# Editing a nanobody against the flagellar chaperone FliS

The surface this nanobody covered in the models was a stretch of helices on FliS, a flagellar secretion chaperone from Bacillales. Every structure and binding outcome here is a computational estimate, and none was measured.

Target sequence: MQNAIQQQYLKVQVETASPGELTLLLYQGMVKSLLLAKSQFAQGNFEAMNESLHKVRAIISELIITLNMDYPIANDLRQLYEFYNRYIAEFMIKRKESMLDDVLEFARGLAETWKKAISSLKTGEQHG

Starting nanobody: EVQLVESGGGLVQAGGSLRLSCVASGITSGFKWAAWYRQPPGNERDWVATIHKRFAFYADSVKGRFTVSRDNAKNTLYLQMNSLEPEDTATYYCWDLGNLIWGQGTLVTVSS

Predicted structure:
Amino acid sequence: MQNAIQQQYLKVQVETASPGELTLLLYQGMVKSLLLAKSQFAQGNFEAMNESLHKVRAIISELIITLNMDYPIANDLRQLYEFYNRYIAEFMIKRKESMLDDVLEFARGLAETWKKAISSLKTGEQHG
Amino acid sequence: EVQLVESGGGLVQAGGSLRLSCVASGITSGFKWAAWYRQPPGNERDWVATIHKRFAFYADSVKGRFTVSRDNAKNTLYLQMNSLEPEDTATYYCWDLGNLIWGQGTLVTVSS
């Protein structure tokens, strides 16, 4: 069950490059742009911060578009993606720093979990 | 190794309440991103509710009746189910996205 669930999670992401590697790159891009936005927020450079956050929102939109909605887990991911996309827009208005930290933790969690899942599948495929 | 065990299912009359629990072993910081799914008899597994940090999300069919919560000190995820309807009859599964694992399920039967 656990291995099948990891395979189902990977199947909700759409390819190619391999599909898992593209998704990981998108999550890592989110983290990078959020770290930049956080630094820009601390400097009071809100114009540059908004540009960095627009990049994050564009990545989230791409993730939503590429989900395979035939799998139940995709509904969970879509809800979170849509929530955090709106949450970033809300942050741009309210400028409460803890909201930016929330989004960063979300992006880091996605990147870490996805990286582990991909590494497990590649190791198994190459050796088995 | 992380393992999830659901409990609290049973037979309940329509309009009644149940509280499901999902206890995790091997998670030292508790649930970070967790969800409840359910599988009605003869049907596919459907999303019910998700909790991530302090935010909770619900399927439209359960919004206002179900509440997801967690106690990370006890490594436990909860689903409080109120105003139960026969359509809520299903095996309920705990899902931890952080570790990509499912529990074994707990059966809820709502009689009319």
């Amino acid at each position: 069950m656990q291995n099948a669930i990891q395979q189902q999670y990977l199947k909700v992401q759409v390819e190619t490059a391999s599909p898992g590697e593209l998704t990981l790159l998108l999550y890592q891009g989110m983290v990078k742009s959020l770290l930049l936005a956080k630094s820009q927020f601390a400097q009071g450079n809100f114009e540059a911060m908004n540009e960095s956050l627009h990049k994050v929102r564009a990545i989230i939109s791409e993730l939503i578009i590429t989900l395979n909605m035939d799998y139940p887990i995709a509904n969970d991911l879509r809800q979170l993606y849509e929530f955090y996309n709106r949450y970033i827009a809300e942050f741009m208005i309210k400028r409460k720093e803890s909201m930016l930290d929330d989004v960063l933790e979300f992006a880091r969690g996605l990147a870490e979990t996805w990286k582990k899942a991909i590494s497990s599948l590649k190791t198994g495929e190459q050796h088995g | 190794e992380v393992q999830l065990v659901e409990s609290g299912g049973g037979l309940v009359q329509a309009g009644g309440s149940l509280r499901l629990s999902c206890v995790a072993s091997g998670i030292t910081s508790g649930f970070k991103w967790a969800a409840w799914y359910r599988q009605p008899p003869g049907n596919e597994r459907d999303w019910v509710a998700t909790i991530h940090k302090r935010f909770a999300f619900y399927a439209d069919s359960v919004k206002g009746r179900f509440t997801v919560s967690r106690d990370n000190a006890k490594n436990t995820l909860y689903l409080q189910m109120n105003s139960l309807e026969p359509e809520d009859t299903a095996t309920y599964y705990c899902w931890d996205l952080g570790n990509l694992i499912w529990g074994q399920g707990t059966l809820v039967t709502v009689s009319s």

Numbering is sequential along each chain, with no antibody scheme applied. All edits were made in the nanobody, each time on the best design so far, which I call the reference. The first reference was the starting sequence, which could not be placed on FliS with confidence.

## The three CDR loops

Design 1 combined W33F in CDR1, F57V in CDR2 and L100D in CDR3. Under these edits, predicted binding was worse. Two aromatic side chains shrank and a leucine became an acid, but neither version docked convincingly, so no contact could explain the drop.

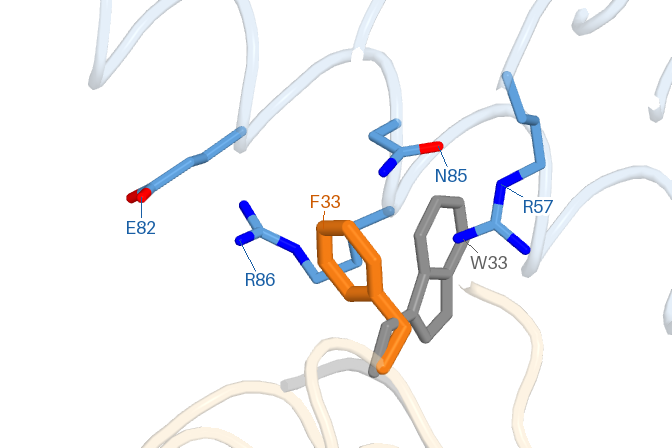
W33F near target R57, E82, N85 and R86, with the old binder overlaid on the new pose (old side chain gray, new orange, target blue). The close-ups each come from a single predicted structure, whose polar contacts are dashed; the text follows the consensus of the predictions, so the two can differ.

Design 2 carried R54K and F55Q in CDR2, plus L100I. Benchmarked against the reference, it ranked lower for predicted binding. Its placement was also uncertain, leaving the cause open.

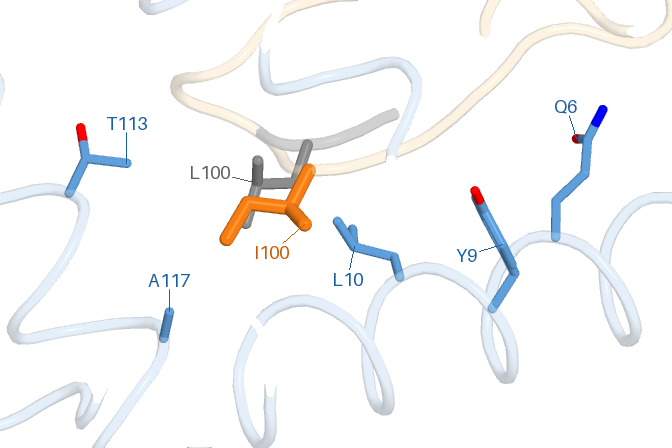
L100I with target Q6, Y9, L10, T113 and A117.

Design 3, with only K53S in CDR2, was a far better predicted binder and became the reference. The nanobody now had a well-defined pose, with S53 hydrogen bonding to target E105. Nearby, the binder's H52, F55 and F57 lay against a hydrophobic patch that included target L80, F83 and Y84. The short serine may have let the loop settle there more easily than lysine did.

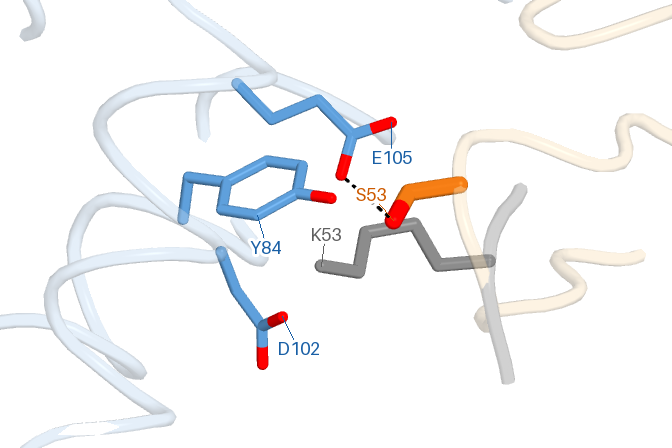
K53S with target Y84, D102 and E105.

## CDR2, CDR1 and the aromatic patch

Design 4 made T50N, R54H and F55L in CDR2. What they did, basically, was sharply reduce predicted binding. T50 had packed against and hydrogen bonded to target D76, R54 had formed a salt bridge with target D102, and F55 had rested on target F83, Y84, Y87 and D102. Histidine is shorter than arginine and mostly neutral, and leucine lacks a flat ring. The pose became unreliable, though no single edit could be blamed.

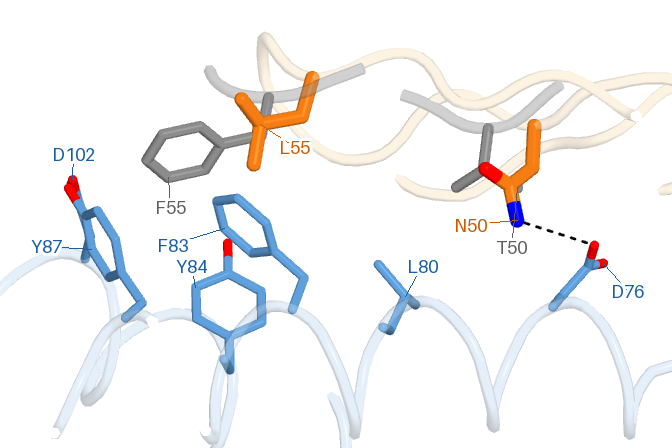
F55L and T50N with target D76, L80, F83, Y84, Y87 and D102.

In design 5, S53R, F55V and F57Q together hurt predicted binding badly. The serine that bonded to target E105 was gone, as were both phenylalanines, including the F57 ring on target L80 and F83. No trustworthy pose remained. A small valine and a polar glutamine were probably poor cover for that patch.

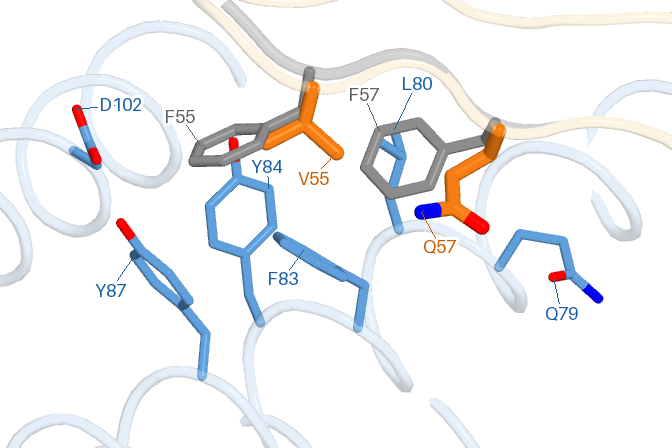
F55V and F57Q, overlaid on the earlier design's pose, with target Q79, L80, F83, Y84, Y87 and D102.

Under design 6's K32R and W33Y in CDR1, along with L100K, modelled binding was far worse. K32 had only grazed target E105, but W33 had packed against target L77, L80, L110 and T113, and L100 against target K11, T113, K116 and A117. Docking became uncertain. Putting a lysine beside the target's lysines may have contributed.

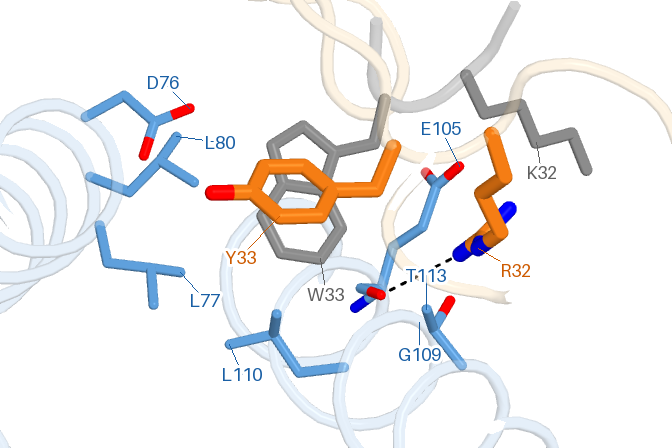
W33Y and K32R with target D76, L77, L80, E105, L110 and T113.

Design 7, F57Y alone, ranked far below the reference for predicted binding. One added hydroxyl on the ring that met target L80 and F83 was enough to lose a dependable pose. My inference is that this greasy spot had no room or partner for it.

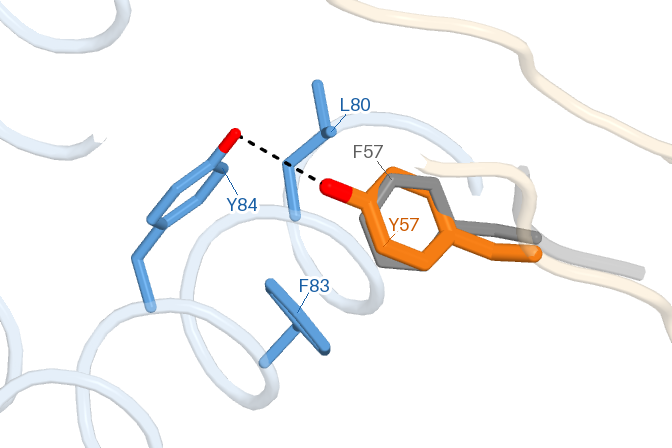
F57Y with target L80, F83 and Y84.

Design 8, H52V in CDR2, was a much worse binder in the prediction. The histidine had nestled against target L80, Y84 and F106 while hydrogen bonding to Y84. Valine offers neither a ring nor a polar group, which plausibly explains why the complex could no longer be modelled confidently.

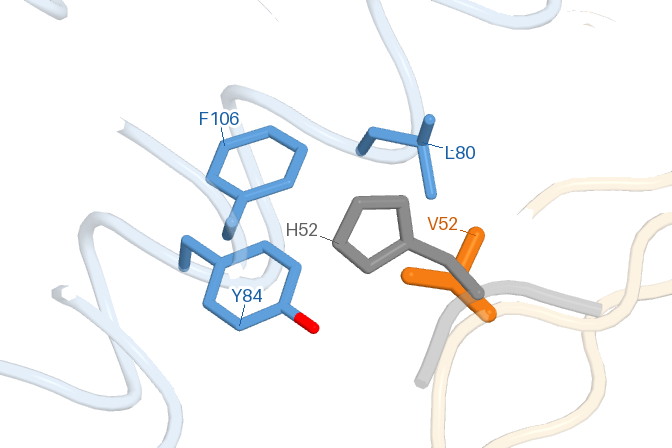
H52V with target L80, Y84 and F106.

## CDR3, CDR1 and the region around target D76

Design 9 made G98S in CDR3, which boosted predicted binding, so it became the reference. Glycine and serine both made a backbone hydrogen bond to target K116, so the contacts did not explain the gain. Serine may have stiffened the loop.

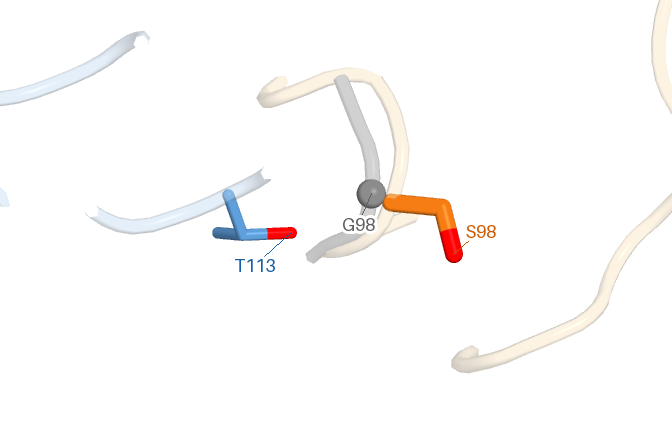
G98S with target T113.

Design 10 brought W33H together with W95M and L97S in CDR3. These edits helped predicted binding greatly, and all were carried into the new reference. Where W33 had lain on target leucines and T113, H33 packed against target D76 and L80 and hydrogen bonded to D76. W95 had touched target Y9, whereas M95 met target I73. L97 had packed on I73 and made a backbone bond to target T113, while S97 bonded to D76.

The pose shifted too. The binder's K32 gained a salt bridge to target E105, F57 reached target Q79, and the S98 backbone bond moved from target K116 to T113. S53 lost its bond to E105, and F55 left target D102. Giving the D76 carboxylate more polar partners looked like a sensible explanation, but the edits were not tested separately.

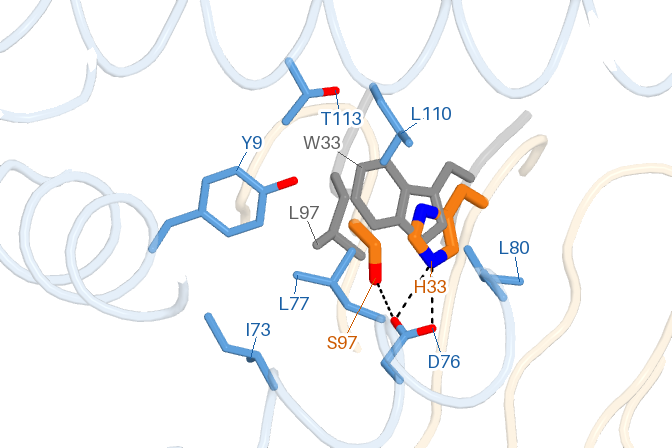
W33H and L97S with target Y9, I73, D76, L77, L80, L110 and T113.

## The acidic edge and the rim near target T113

Under S53K, design 11, predicted binding was worse. Serine had only brushed target Y84 and E105, while lysine packed against E105 and formed salt bridges with it and target D102. Those extra contacts did not account for the result. Perhaps lysine added little where the binder's K32 and R54 already paired with both acids.

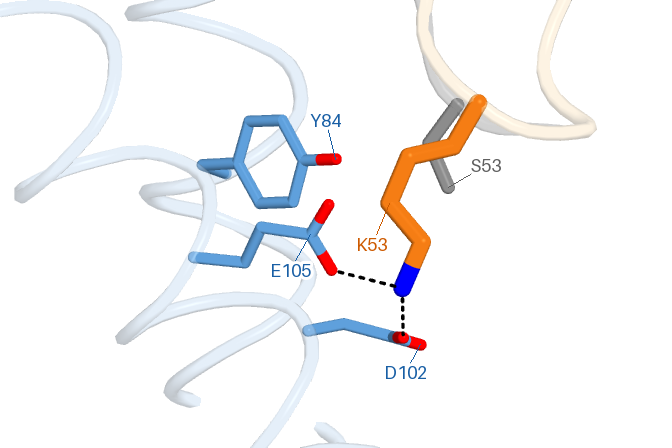
S53K with target Y84, D102 and E105.

Design 12, with T50R, R54D and L100F, ranked far lower than the reference for computed binding and had no credible pose. T50 had bonded to target D76, and L100 had rested on target T113, and both became bulkier. R54 had hydrogen bonded to target Y87 and paired with target D102, which an aspartate would be expected to repel.

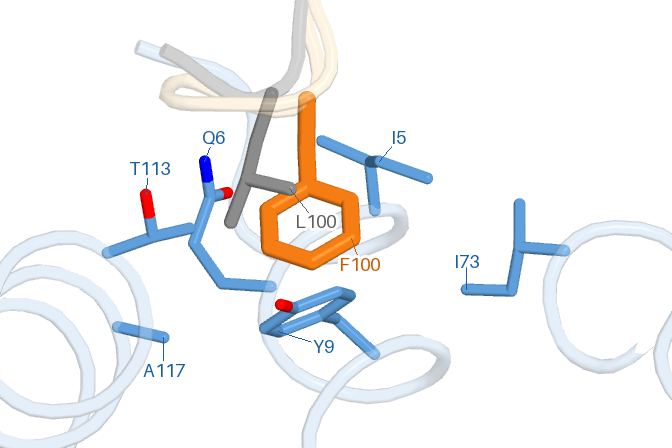
L100F, overlaid on the earlier design's pose, with target I5, Q6, Y9, I73, T113 and A117.

Design 13, carrying S53A, R54P and L100I, was a far worse predicted binder. I100 still packed on target T113, but neither A53 nor P54 kept a consistent contact, and framework W47 came off target D76. Losing the arginine's links to target Y87 and D102 was a likely contributor, and proline may also have distorted the loop.

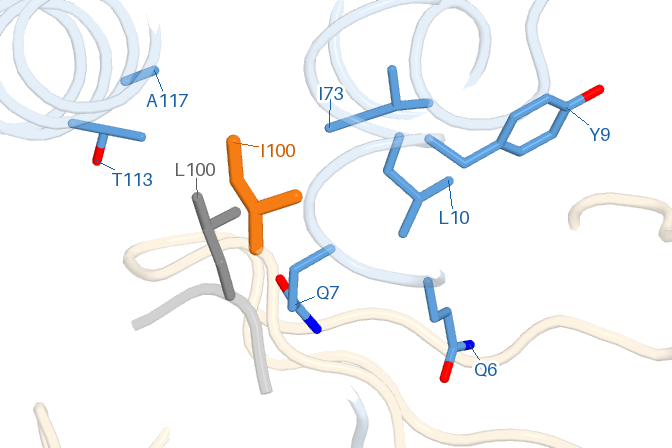
L100I with target Q6, Y9, L10, I73, T113 and A117.

In design 14, H33F, F57L and S97L cut predicted binding steeply. F33 moved to target G109 and L97 merely packed against target D76, so both positions lost their hydrogen bonds to that acid. L57 kept the phenylalanine's neighbours, target Q79, L80 and F83. The binder's S53 regained target E105 and F55 regained target D102, while W47 left target N75. The result fitted the idea that D76 preferred polar company, without isolating it.

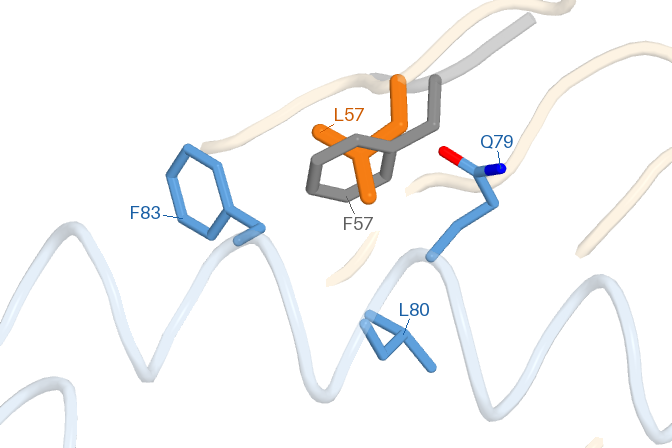
F57L with target Q79, L80 and F83.

Design 15's single edit, L100D, hurt modelled binding severely. Leucine had packed on target T113, whereas aspartate found no stable partner, and the binder's neighbouring N99 lost its hydrogen bond to target K116. The leucine probably held this part of CDR3 against the helix.

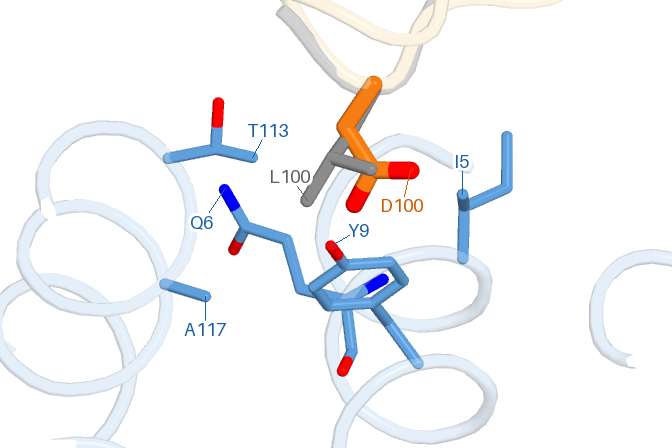
L100D with target I5, Q6, Y9, T113 and A117.

## CDR2 and its neighbours across the helical face

Under design 16's S53L, F55W and S98R, predicted binding was essentially unaffected, and the reference stayed. L53 packed against target E105, and W55 added target D102 to the aromatic contacts F55 had made. R98 kept the backbone bond to target T113, touched target G109 and formed a salt bridge with E105, while the binder's M95 lost target I73. Larger side chains were tolerated in this combination, though gains and losses may have cancelled.

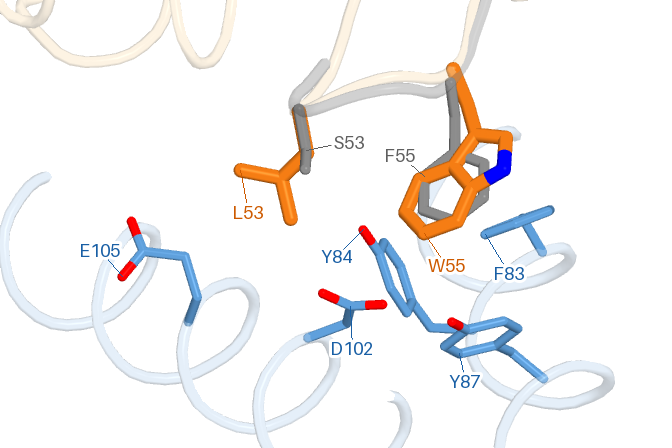
F55W and S53L with target F83, Y84, Y87, D102 and E105.

Design 17, F57L by itself, ranked below the reference for predicted binding. Leucine again met target Q79, L80 and F83. Elsewhere the binder's T50 gained target L80, S53 bonded to target E105 and F55 touched target D102. The contacts did not reveal the cost, but a flat ring may fit this patch better than a branched chain.

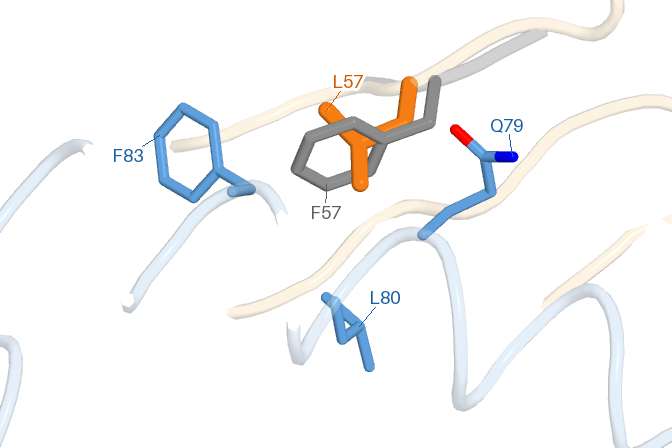
F57L with target Q79, L80 and F83.

Design 18, with A35P in CDR1 plus R54G and S98A, was expected to bind far worse and could not be docked reliably. A35 had only skimmed target D76, but proline could have disturbed the backbone there. Glycine removed the side chain that engaged target Y87 and D102. S98 had bonded to target T113 through its backbone, which alanine could in principle also do.

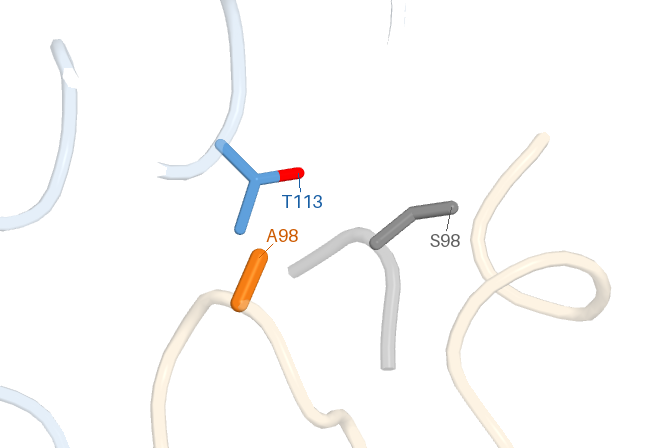
S98A, overlaid on the earlier design's pose, with target T113.

In design 19, H33Y, R54K and F57Y greatly reduced predicted binding and left the pose undetermined. They replaced the histidine bonded to target D76, the arginine bridging target Y87 and D102, and the phenylalanine on target Q79, L80 and F83. Since F57Y alone had been damaging in design 7, this result said little about the other edits.

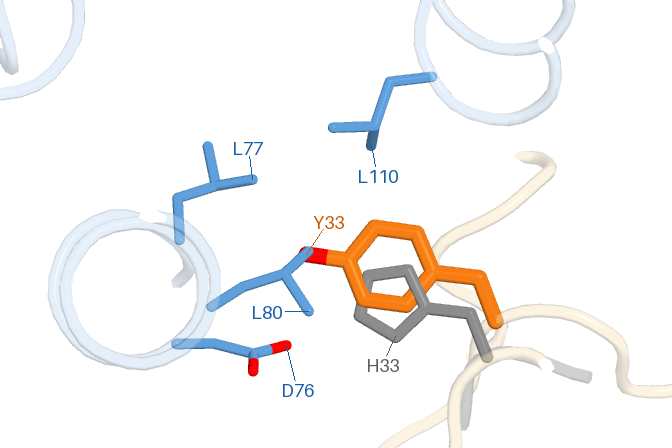
H33Y with target D76, L77, L80 and L110.

## The assembled interface

The best overall was design 10, carrying W33H, K53S, W95M, L97S and G98S. It ranked far above the start for predicted binding, with a confidently modelled interface.

Final nanobody: EVQLVESGGGLVQAGGSLRLSCVASGITSGFKHAAWYRQPPGNERDWVATIHSRFAFYADSVKGRFTVSRDNAKNTLYLQMNSLEPEDTATYYCMDSSNLIWGQGTLVTVSS

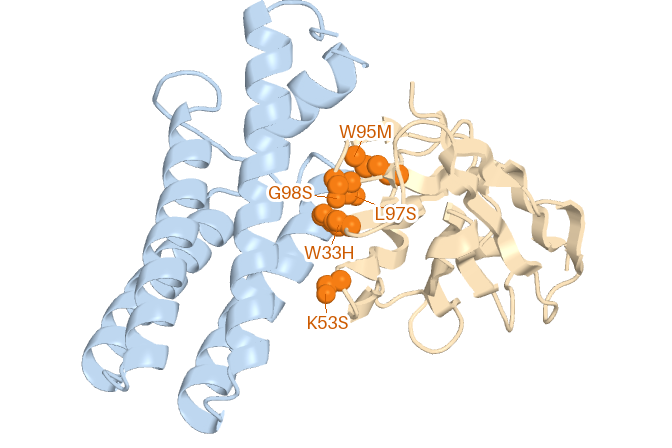
The final complex, with the target pale blue, the binder pale orange and side chains that differ from the start as orange spheres.

## What FliS wants from a binder

The predictions favor rings over the target patch formed by L80, F83, Y84, Y87 and F106. Single edits supported the binder's H52, which both packed and hydrogen bonded, and F57, where tyrosine and leucine each fared worse. Binder position 55 appears to suit phenylalanine, with tryptophan tolerated in one combination.

Around target D76, they favor compact hydrogen bonding side chains: the binder's H33, T50 and S97. At the acidic edge, binder K32 paired with target E105 and R54 with target D102, although those positions were only edited in combinations. Serine beat lysine at binder position 53 in both direct comparisons.

In CDR3, the predictions favor serine over glycine at 98 and a hydrophobic residue at 100 against target T113, with N99 bonding to target K116. Binder M95 and framework Y37 covered target I73, while framework W47 lay along target N75, D76 and Q79, and W102 met target I5.

The models argue against a hydroxyl on ring 57, valine at 52, an acid at 100 and, less directly, greasy replacements around target D76. They also caution against adding a salt bridge just because an acid is within reach.